Arginines crowd the helical surface of this target, with a few leucines, an isoleucine and tyrosines among them. A binder has to cover those nonpolar side chains while accommodating the positive charge around them. The target is the HTH-type transcriptional regulator BetI from Palleronia, and the binder is a 71-residue miniprotein. Nothing here comes from an experiment: structures and binding outcomes alike are computed.

Target sequence: MPKLGMQPIRRQALVNAAIAQVGVHGMDVTVAQIAKQAGVSTALAHHYFAGKADMFDHAMRHILREYGAAVRRELAGGGDRVQAIVAASFAPENFRSDIVAAWLTFYVQAHKSDTAARLLRIYQGRTRSNLRLGLRERGHPDPAGMAETLAALIDGVYLRAALSGRADPDAAIAQVMEVMR

Starting binder: MSTKEEILKKMQEIYDQDANDEGIAPFAYGGHETDQIVEDLEDVMKEEGFSKKEVKEAAKEFKEWLKEKRA

The predicted pose of the binder on its target:
């Protein structure tokens, strides 16, 4: 049996495995596949999570926490807020093929799960809110409208990266920031 | 309960749910100004189908409640 001191390591391994497996299989993934990817038994996986939906919920929370960390890091740099949010959205640790693929599943799941819908709303609200503030700071004539445009473009870049299997952070940032010219 | 009171209660409940969710709370509201949070909850209420006018009325009271909550 794993010792209690290993619980955070095993739990995080399962979350990381859920992200990877959801990116490949969508919600057809099984607890057994996730557990195998994480290097733990299916029984141990059920000790940490109530099931696949619970693992998926924690995977989404992990992705949002990493996005939030990237936002804080970029804002701490003291530069333009719009640039900071766009850079955070495409931070290399968040803009990877597995993360990008998992986002497609998250959008679909939001139609079927109240928890997923809430987490997606929080993500979209925070992104929109920060973009609006940054656009006001820049003196943009339509901060709400441009924030929606930028958010939609970020989503579109993610979608296309998921379809191609290629995620290039610098190219993505440049593409999104181009509409600010 | 009036529509304004219904909207206010929903705004307060959503804020409390997200702010007390330790797994996401810093992302949800960490570093956000009061006006950003109020705007976000206004958007949520409009998406649920409440009129812009009624949402704006409730948001004034929500903003004062939120200022005291975060003080």
């Amino acid at each position: 049996m794993p010792k209690l001191g290993m619980q955070p390591i095993r739990r995080q391994a399962l979350v990381n495995a859920a992200i990877a497996q959801v990116g490949v299989h969508g919600m057809d993934v099984t607890v057994a596949q996730i557990a195998k990817q994480a290097g733990v038994s299916t029984a141990l996986a059920h000790h940490y999570f109530a099931g696949k939906a619970d693992m998926f919920d924690h995977a989404m929370r992990h992705i949002l926490r990493e996005y939030g960390a990237a936002v804080r890091r970029e804002l701490a740099g003291g530069g333009d807020r719009v640039q900071a949010i766009v850079a955070a959205s495409f931070a290399p640790e968040n803009f990877r093929s597995d993360i990008v693929a998992a986002w497609l599943t998250f959008y679909v799941q939001a139609h079927k799960s109240d928890t997923a819908a809430r987490l997606l709303r929080i993500y979209q609200g925070r992104t929109r809110s920060n973009l609006r503030l940054g656009l006001r700071e820049r003196g943009h004539p339509d901060p709400a409208g441009m924030a929606e445009t930028l958010a939609a473009l970020i989503d579109g870049v993610y979608l296309r990266a998921a379809l191609s299997g290629r995620a290039d952070p610098d190219a993505a940032i440049a593409q999104v920031m181009e509409v600010m010219r | 309960m009036s529509t304004k009171e219904e909207i206010l209660k929903k705004m307060q409940e959503i804020y409390d749910q997200d702010a007390n969710d330790e797994g996401i709370a810093p992302f949800a509201y960490g570093g956000h100004e009061t006006d950003q949070i109020v705007e976000d909850l206004e958007d949520v209420m409009k998406e649920e189908g409440f009129s812009k006018k009624e949402v704006k009325e409730a948001a004034k009271e929500f903003k004062e409640w939120l200022k005291e909550k975060r003080a």

Each variant is made from and compared with the parent, the best design up to that point.

## Variant 1

Swapping glutamine 17 to histidine and proline 26 to glutamate increases predicted affinity. His17, in the first helix, rests against target Arg118 as glutamine did. Glu26, in the second, adds negative charge near target Arg72 and Arg126 but only grazes them. Binder Ile24 gains packing against target Leu119 and Ile122. Neither swap can be credited alone, and both pass into the new parent.

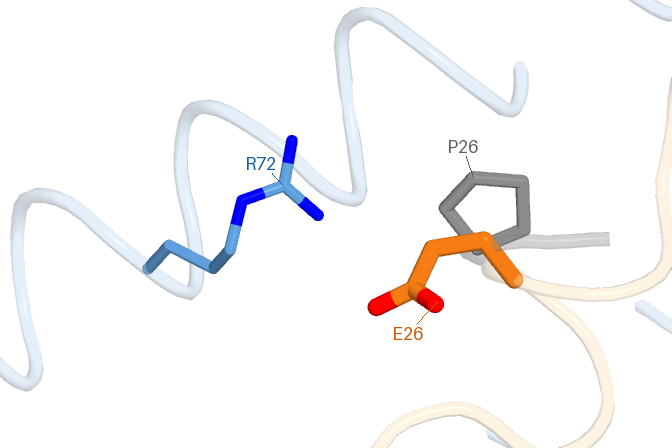
Proline 26 to glutamate beside target Arg72, with the old side chain gray, the new one orange and target residues blue. These views use one predicted model apiece and draw its polar contacts as dashes; the text follows the consensus of the predictions, so the two can differ.

## Variant 2

With aspartate 21 to glutamate and glutamate 39 to aspartate, predicted affinity decreases sharply. In the parent, loop residue Asp21 forms salt bridges with target Arg61 and Arg118, and Glu39, in the third helix, with target Arg132 and Arg136. Both swaps keep the charge and change its reach, but the variant cannot be placed reliably, so its contacts are unknown. The parent stays.

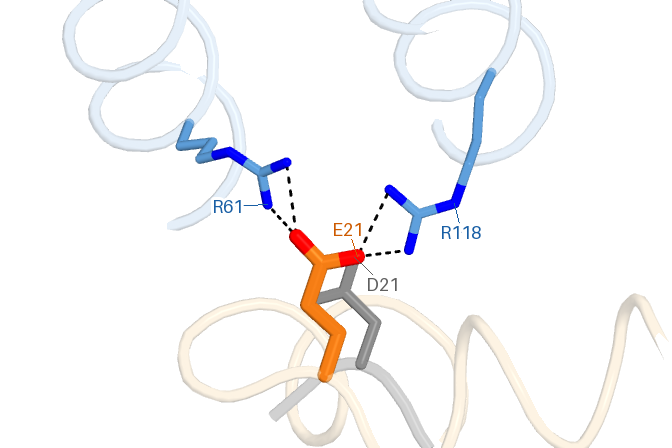
Aspartate 21 to glutamate, with target Arg61 and Arg118.

## Variant 3

Isoleucine 14 to lysine, together with glutamate 39 to alanine, is predicted to be harmful. Ile14, in the first helix, only brushes target Arg121, and lysine finds no lasting contact. Ala39 gives up the bridges to target Arg132 and Arg136. Both swaps make the binder more positive, which probably suits this surface poorly, and neither is kept.

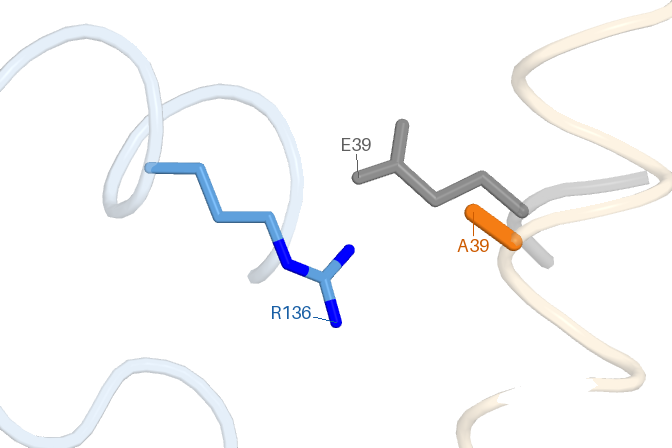
Glutamate 39 to alanine near target Arg136, with the old binder laid onto the new pose.

## Variant 4

Predicted affinity decreases on swapping histidine 17 to phenylalanine. Either ring lies against target Arg118, and the binder even gains polar contacts elsewhere, so the contacts do not explain the loss. His17 stays.

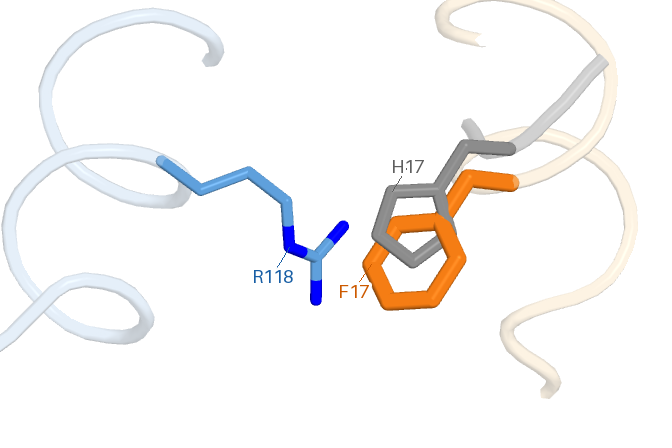
Histidine 17 to phenylalanine, with target Arg118.

## Variant 5

Histidine 32 to glutamine is predicted to be harmless. From their loop, both side chains lean on target Arg126 and hydrogen-bond to target Ser129, suggesting that an amide can stand in for the ring. With nothing gained, the parent is retained.

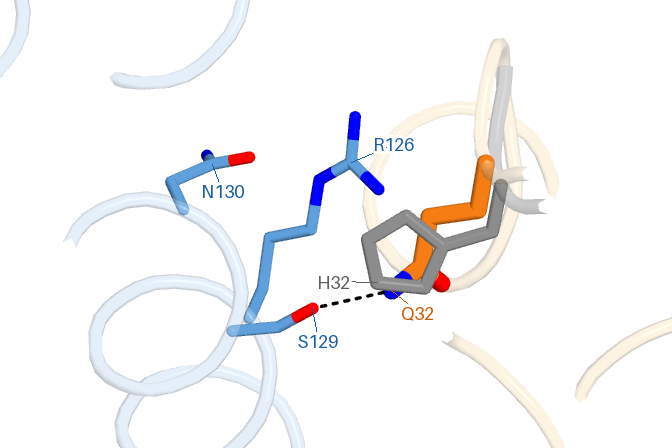
Histidine 32 to glutamine, with target Arg126, Ser129 and Asn130.

## Variant 6

Swapping aspartate 21 to glutamine and tyrosine 29 to asparagine is predicted to be very harmful. Neutral Gln21 trades bridges to target Arg61 and Arg118 for a hydrogen bond to Arg61. Asn29, in the second helix, loses tyrosine's faint contact with target Arg126, and the backbones of binder Phe27 and Gly30 let go of that arginine. Either swap could be responsible, and both are dropped.

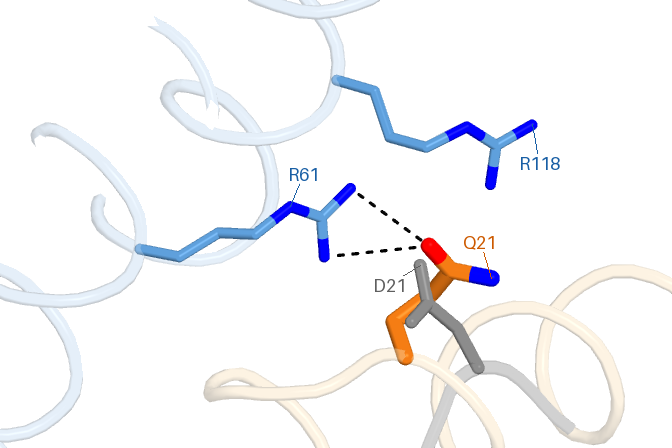
Aspartate 21 to glutamine, with target Arg61 and Arg118.

## Variant 7

Isoleucine 24 to leucine plus glutamine 36 to glycine brings a large decrease in predicted affinity. Loop residue Ile24 nestles against target Leu64, Leu119 and Ile122, whereas leucine, branched differently, misses Leu64. Gln36 has little contact to lose, though glycine may loosen the third helix. The effects cannot be separated, and the parent stands.

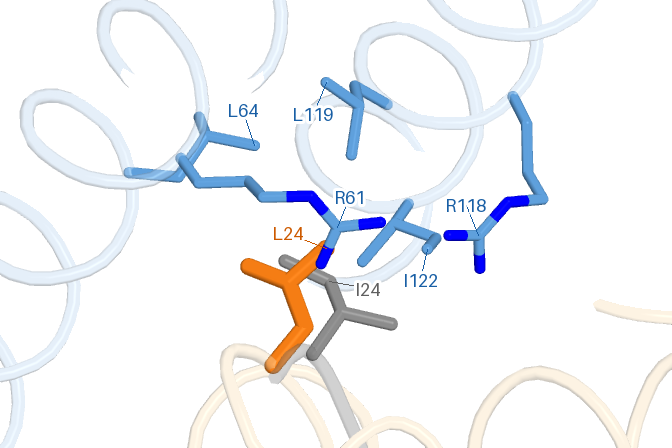
Isoleucine 24 to leucine, with target Arg61, Leu64, Arg118, Leu119 and Ile122.

## Variant 8

Glutamate 39 to arginine is predicted to be strongly harmful. A positive side chain now sits close to target Arg132 and Arg136, likely turning attraction into repulsion. Binder Asp43 also loses its bridge to target Arg128. Glu39 stays.

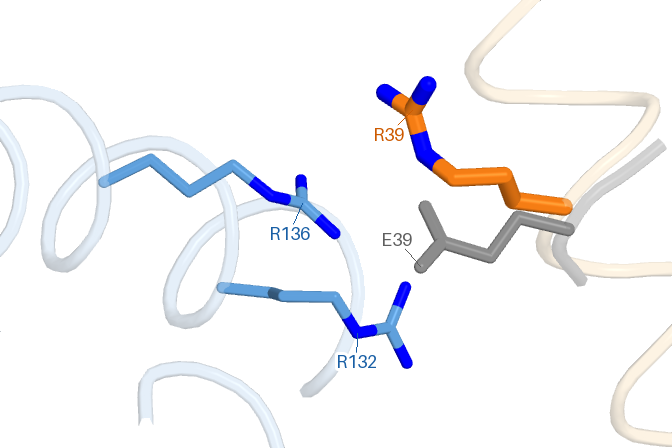
Glutamate 39 to arginine, with target Arg132 and Arg136.

## Variant 9

When aspartate 18 to glutamate accompanies glycine 30 to proline, predicted affinity decreases steeply. Asp18, in the first helix, bridges target Arg118 and Arg121, but the longer Glu18 pairs with target Arg126 instead. In the loop, Pro30 exchanges glycine's backbone bond to Arg126 for contacts with target Gly68, Val71 and Asn130. Binder Ile24 and Phe27 lose some packing, suggesting a shifted fit. Both swaps are discarded.

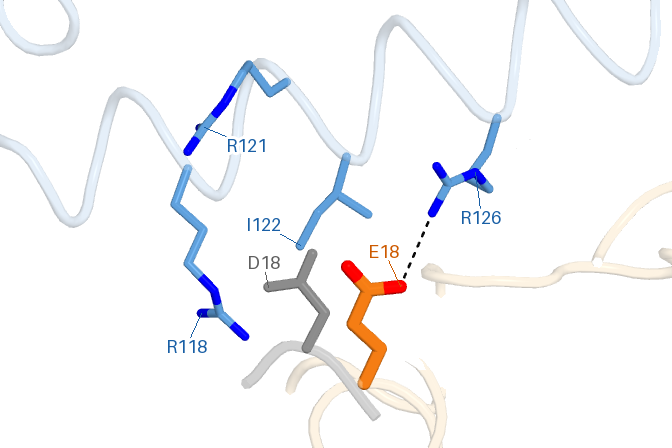
Aspartate 18 to glutamate, with target Arg118, Arg121, Ile122 and Arg126.

## Variant 10

Combining isoleucine 24 to leucine with tyrosine 29 to aspartate is predicted to be very harmful. This time Leu24 misses target Ile122. Despite its charge, Asp29 finds no steady partner, and binder Phe27 and Gly30 again lose their backbone bonds to target Arg126. Tyrosine may help shape this stretch, although no variant isolates it. The parent is unchanged.

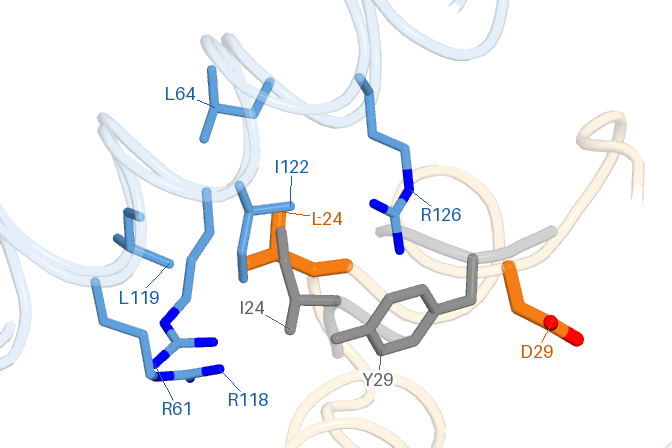
Isoleucine 24 to leucine and tyrosine 29 to aspartate, with target Leu64, Leu119, Ile122 and Arg126.

## Variant 11

On its own, glycine 30 to proline decreases predicted affinity. Proline lies against target Arg126 without glycine's backbone hydrogen bond, and binder His32 loses hold of target Arg126 and Ser129. The rigid ring probably distorts the loop, and Gly30 is retained.

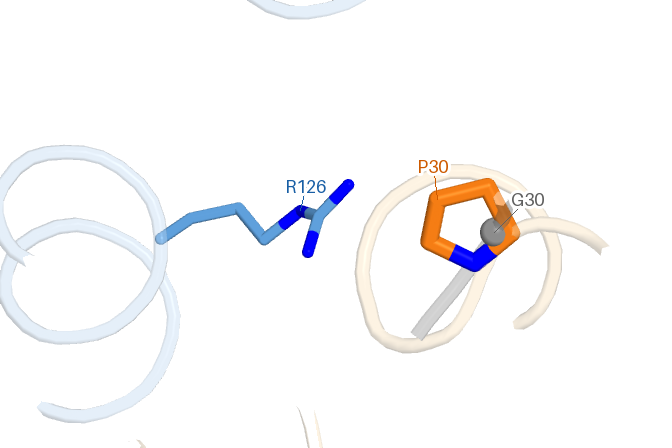
Glycine 30 to proline, with target Arg126.

## Variant 12

Glutamate 39 to aspartate, alone, is predicted to be harmful. The shorter acid still bridges target Arg132 and Arg136 but no longer packs against Arg132, and binder Asp40 loses its bridge to that residue. Length seems to matter as well as charge, so Glu39 remains.

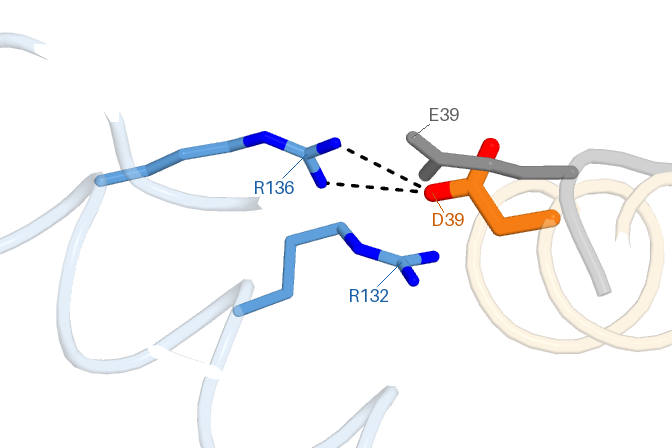
Glutamate 39 to aspartate, with target Arg132 and Arg136.

## Variant 13

Predicted affinity decreases greatly with glutamate 39 to aspartate and aspartate 40 to phenylalanine. Asp39 bridges only target Arg136. Next to it in the helix, Phe40 replaces polar bonds to target Ser129 and Arg132 with packing against target Arg121, Ile122 and Gly125. The loss exceeds that for Asp39 alone, perhaps because the bulky ring displaces its neighbours. Neither swap is kept.

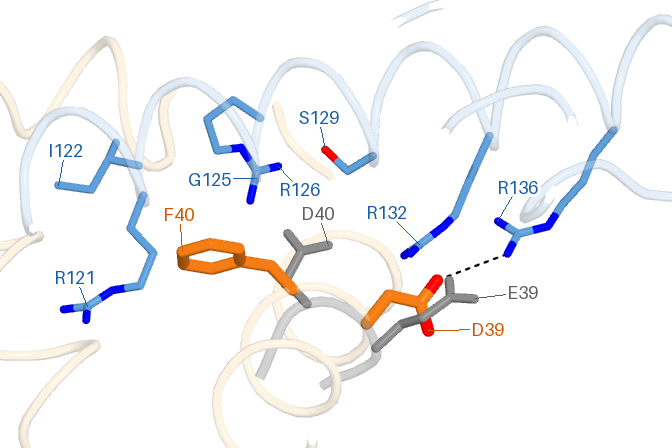
Aspartate 40 to phenylalanine and glutamate 39 to aspartate, with target Arg121, Ile122, Gly125, Ser129, Arg132 and Arg136.

## Variant 14

Histidine 32 to methionine is predicted to be helpful. Methionine still lies along target Arg126, while the hydrogen bonds from binder positions 32 and 40 to target Ser129 disappear. Its flexible, nonpolar chain may fit the arginine's hydrocarbon stem better, though no new contact accounts for the gain. This variant becomes the parent.

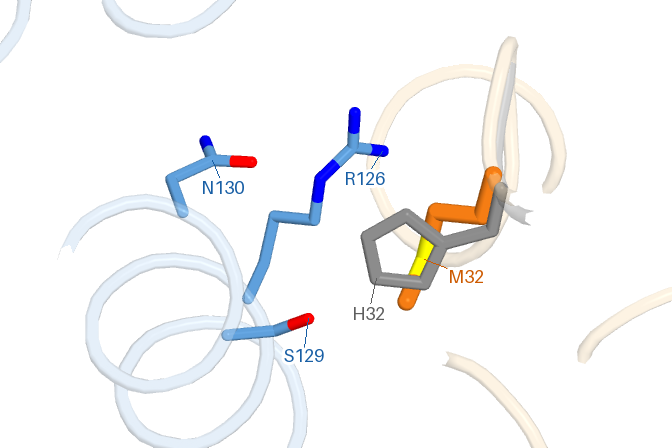
Histidine 32 to methionine, with target Arg126, Ser129 and Asn130.

## Variant 15

Swapping aspartate 40 to proline increases predicted affinity. In this parent, Asp40 only skims target Gly125, Arg126 and Arg132. Proline settles against Gly125, and the backbone of binder Gln36 bonds to target Ser129, although Glu39 loses its bridge to Arg132. A compact ring plausibly suits the space over glycine better than a loosely paired acid. Pro40 is kept.

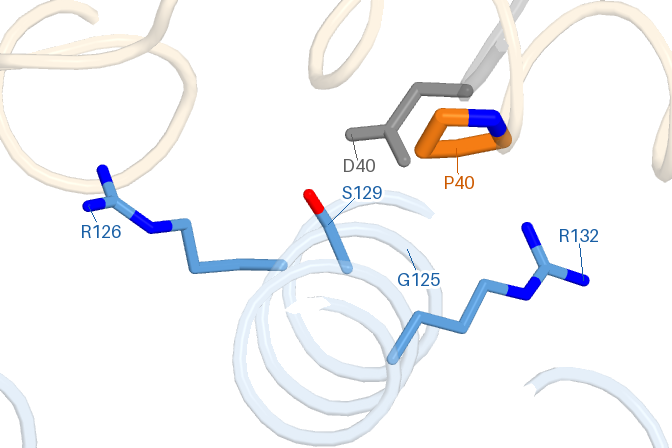
Aspartate 40 to proline, with target Gly125, Arg126, Ser129 and Arg132.

## What the target wants

Variant 15 is the best design overall, carrying His17, Glu26, Met32 and Pro40. Its modelled interface is confident, and its predicted affinity is far above that of the starting binder.

Final binder: MSTKEEILKKMQEIYDHDANDEGIAEFAYGGMETDQIVEPLEDVMKEEGFSKKEVKEAAKEFKEWLKEKRA

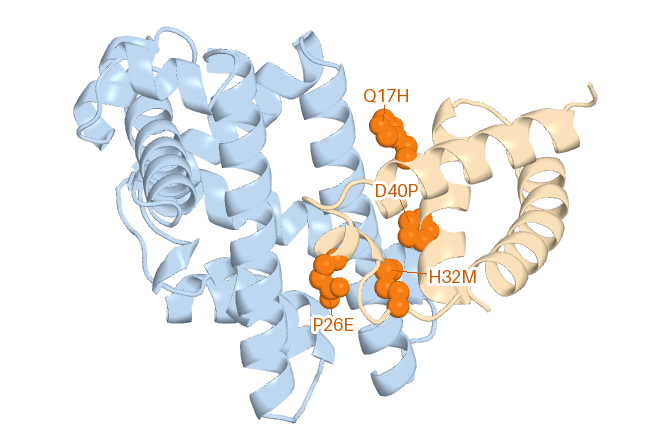
The final complex, with the target pale blue, the binder pale orange and side chains that differ from the start as orange spheres.

The predictions favor a nonpolar centre ringed by acids. Binder Ile24 and Phe27 cover target Leu64 and Ile122, with Phe27 (never varied) also reaching Tyr67 and Tyr123. Around them, binder Asp18 pairs with target Arg118 and Arg121, Asp21 with Arg61 and Arg118, Glu39 with Arg136, Asp43 with Arg132, and Glu47 with Arg128. Target Arg126 takes backbone bonds from binder Phe27 and Gly30 and packing from Met32, while target Gly125 accommodates the compact Pro40.

On the binder, the predictions argue against a positive or shortened side chain at 39, proline at 30, phenylalanine at 17 and probably bulk at 40. Changes at 18, 21, 24 and 29 also fare badly, but only paired swaps test them, so the case for preserving those residues is less certain.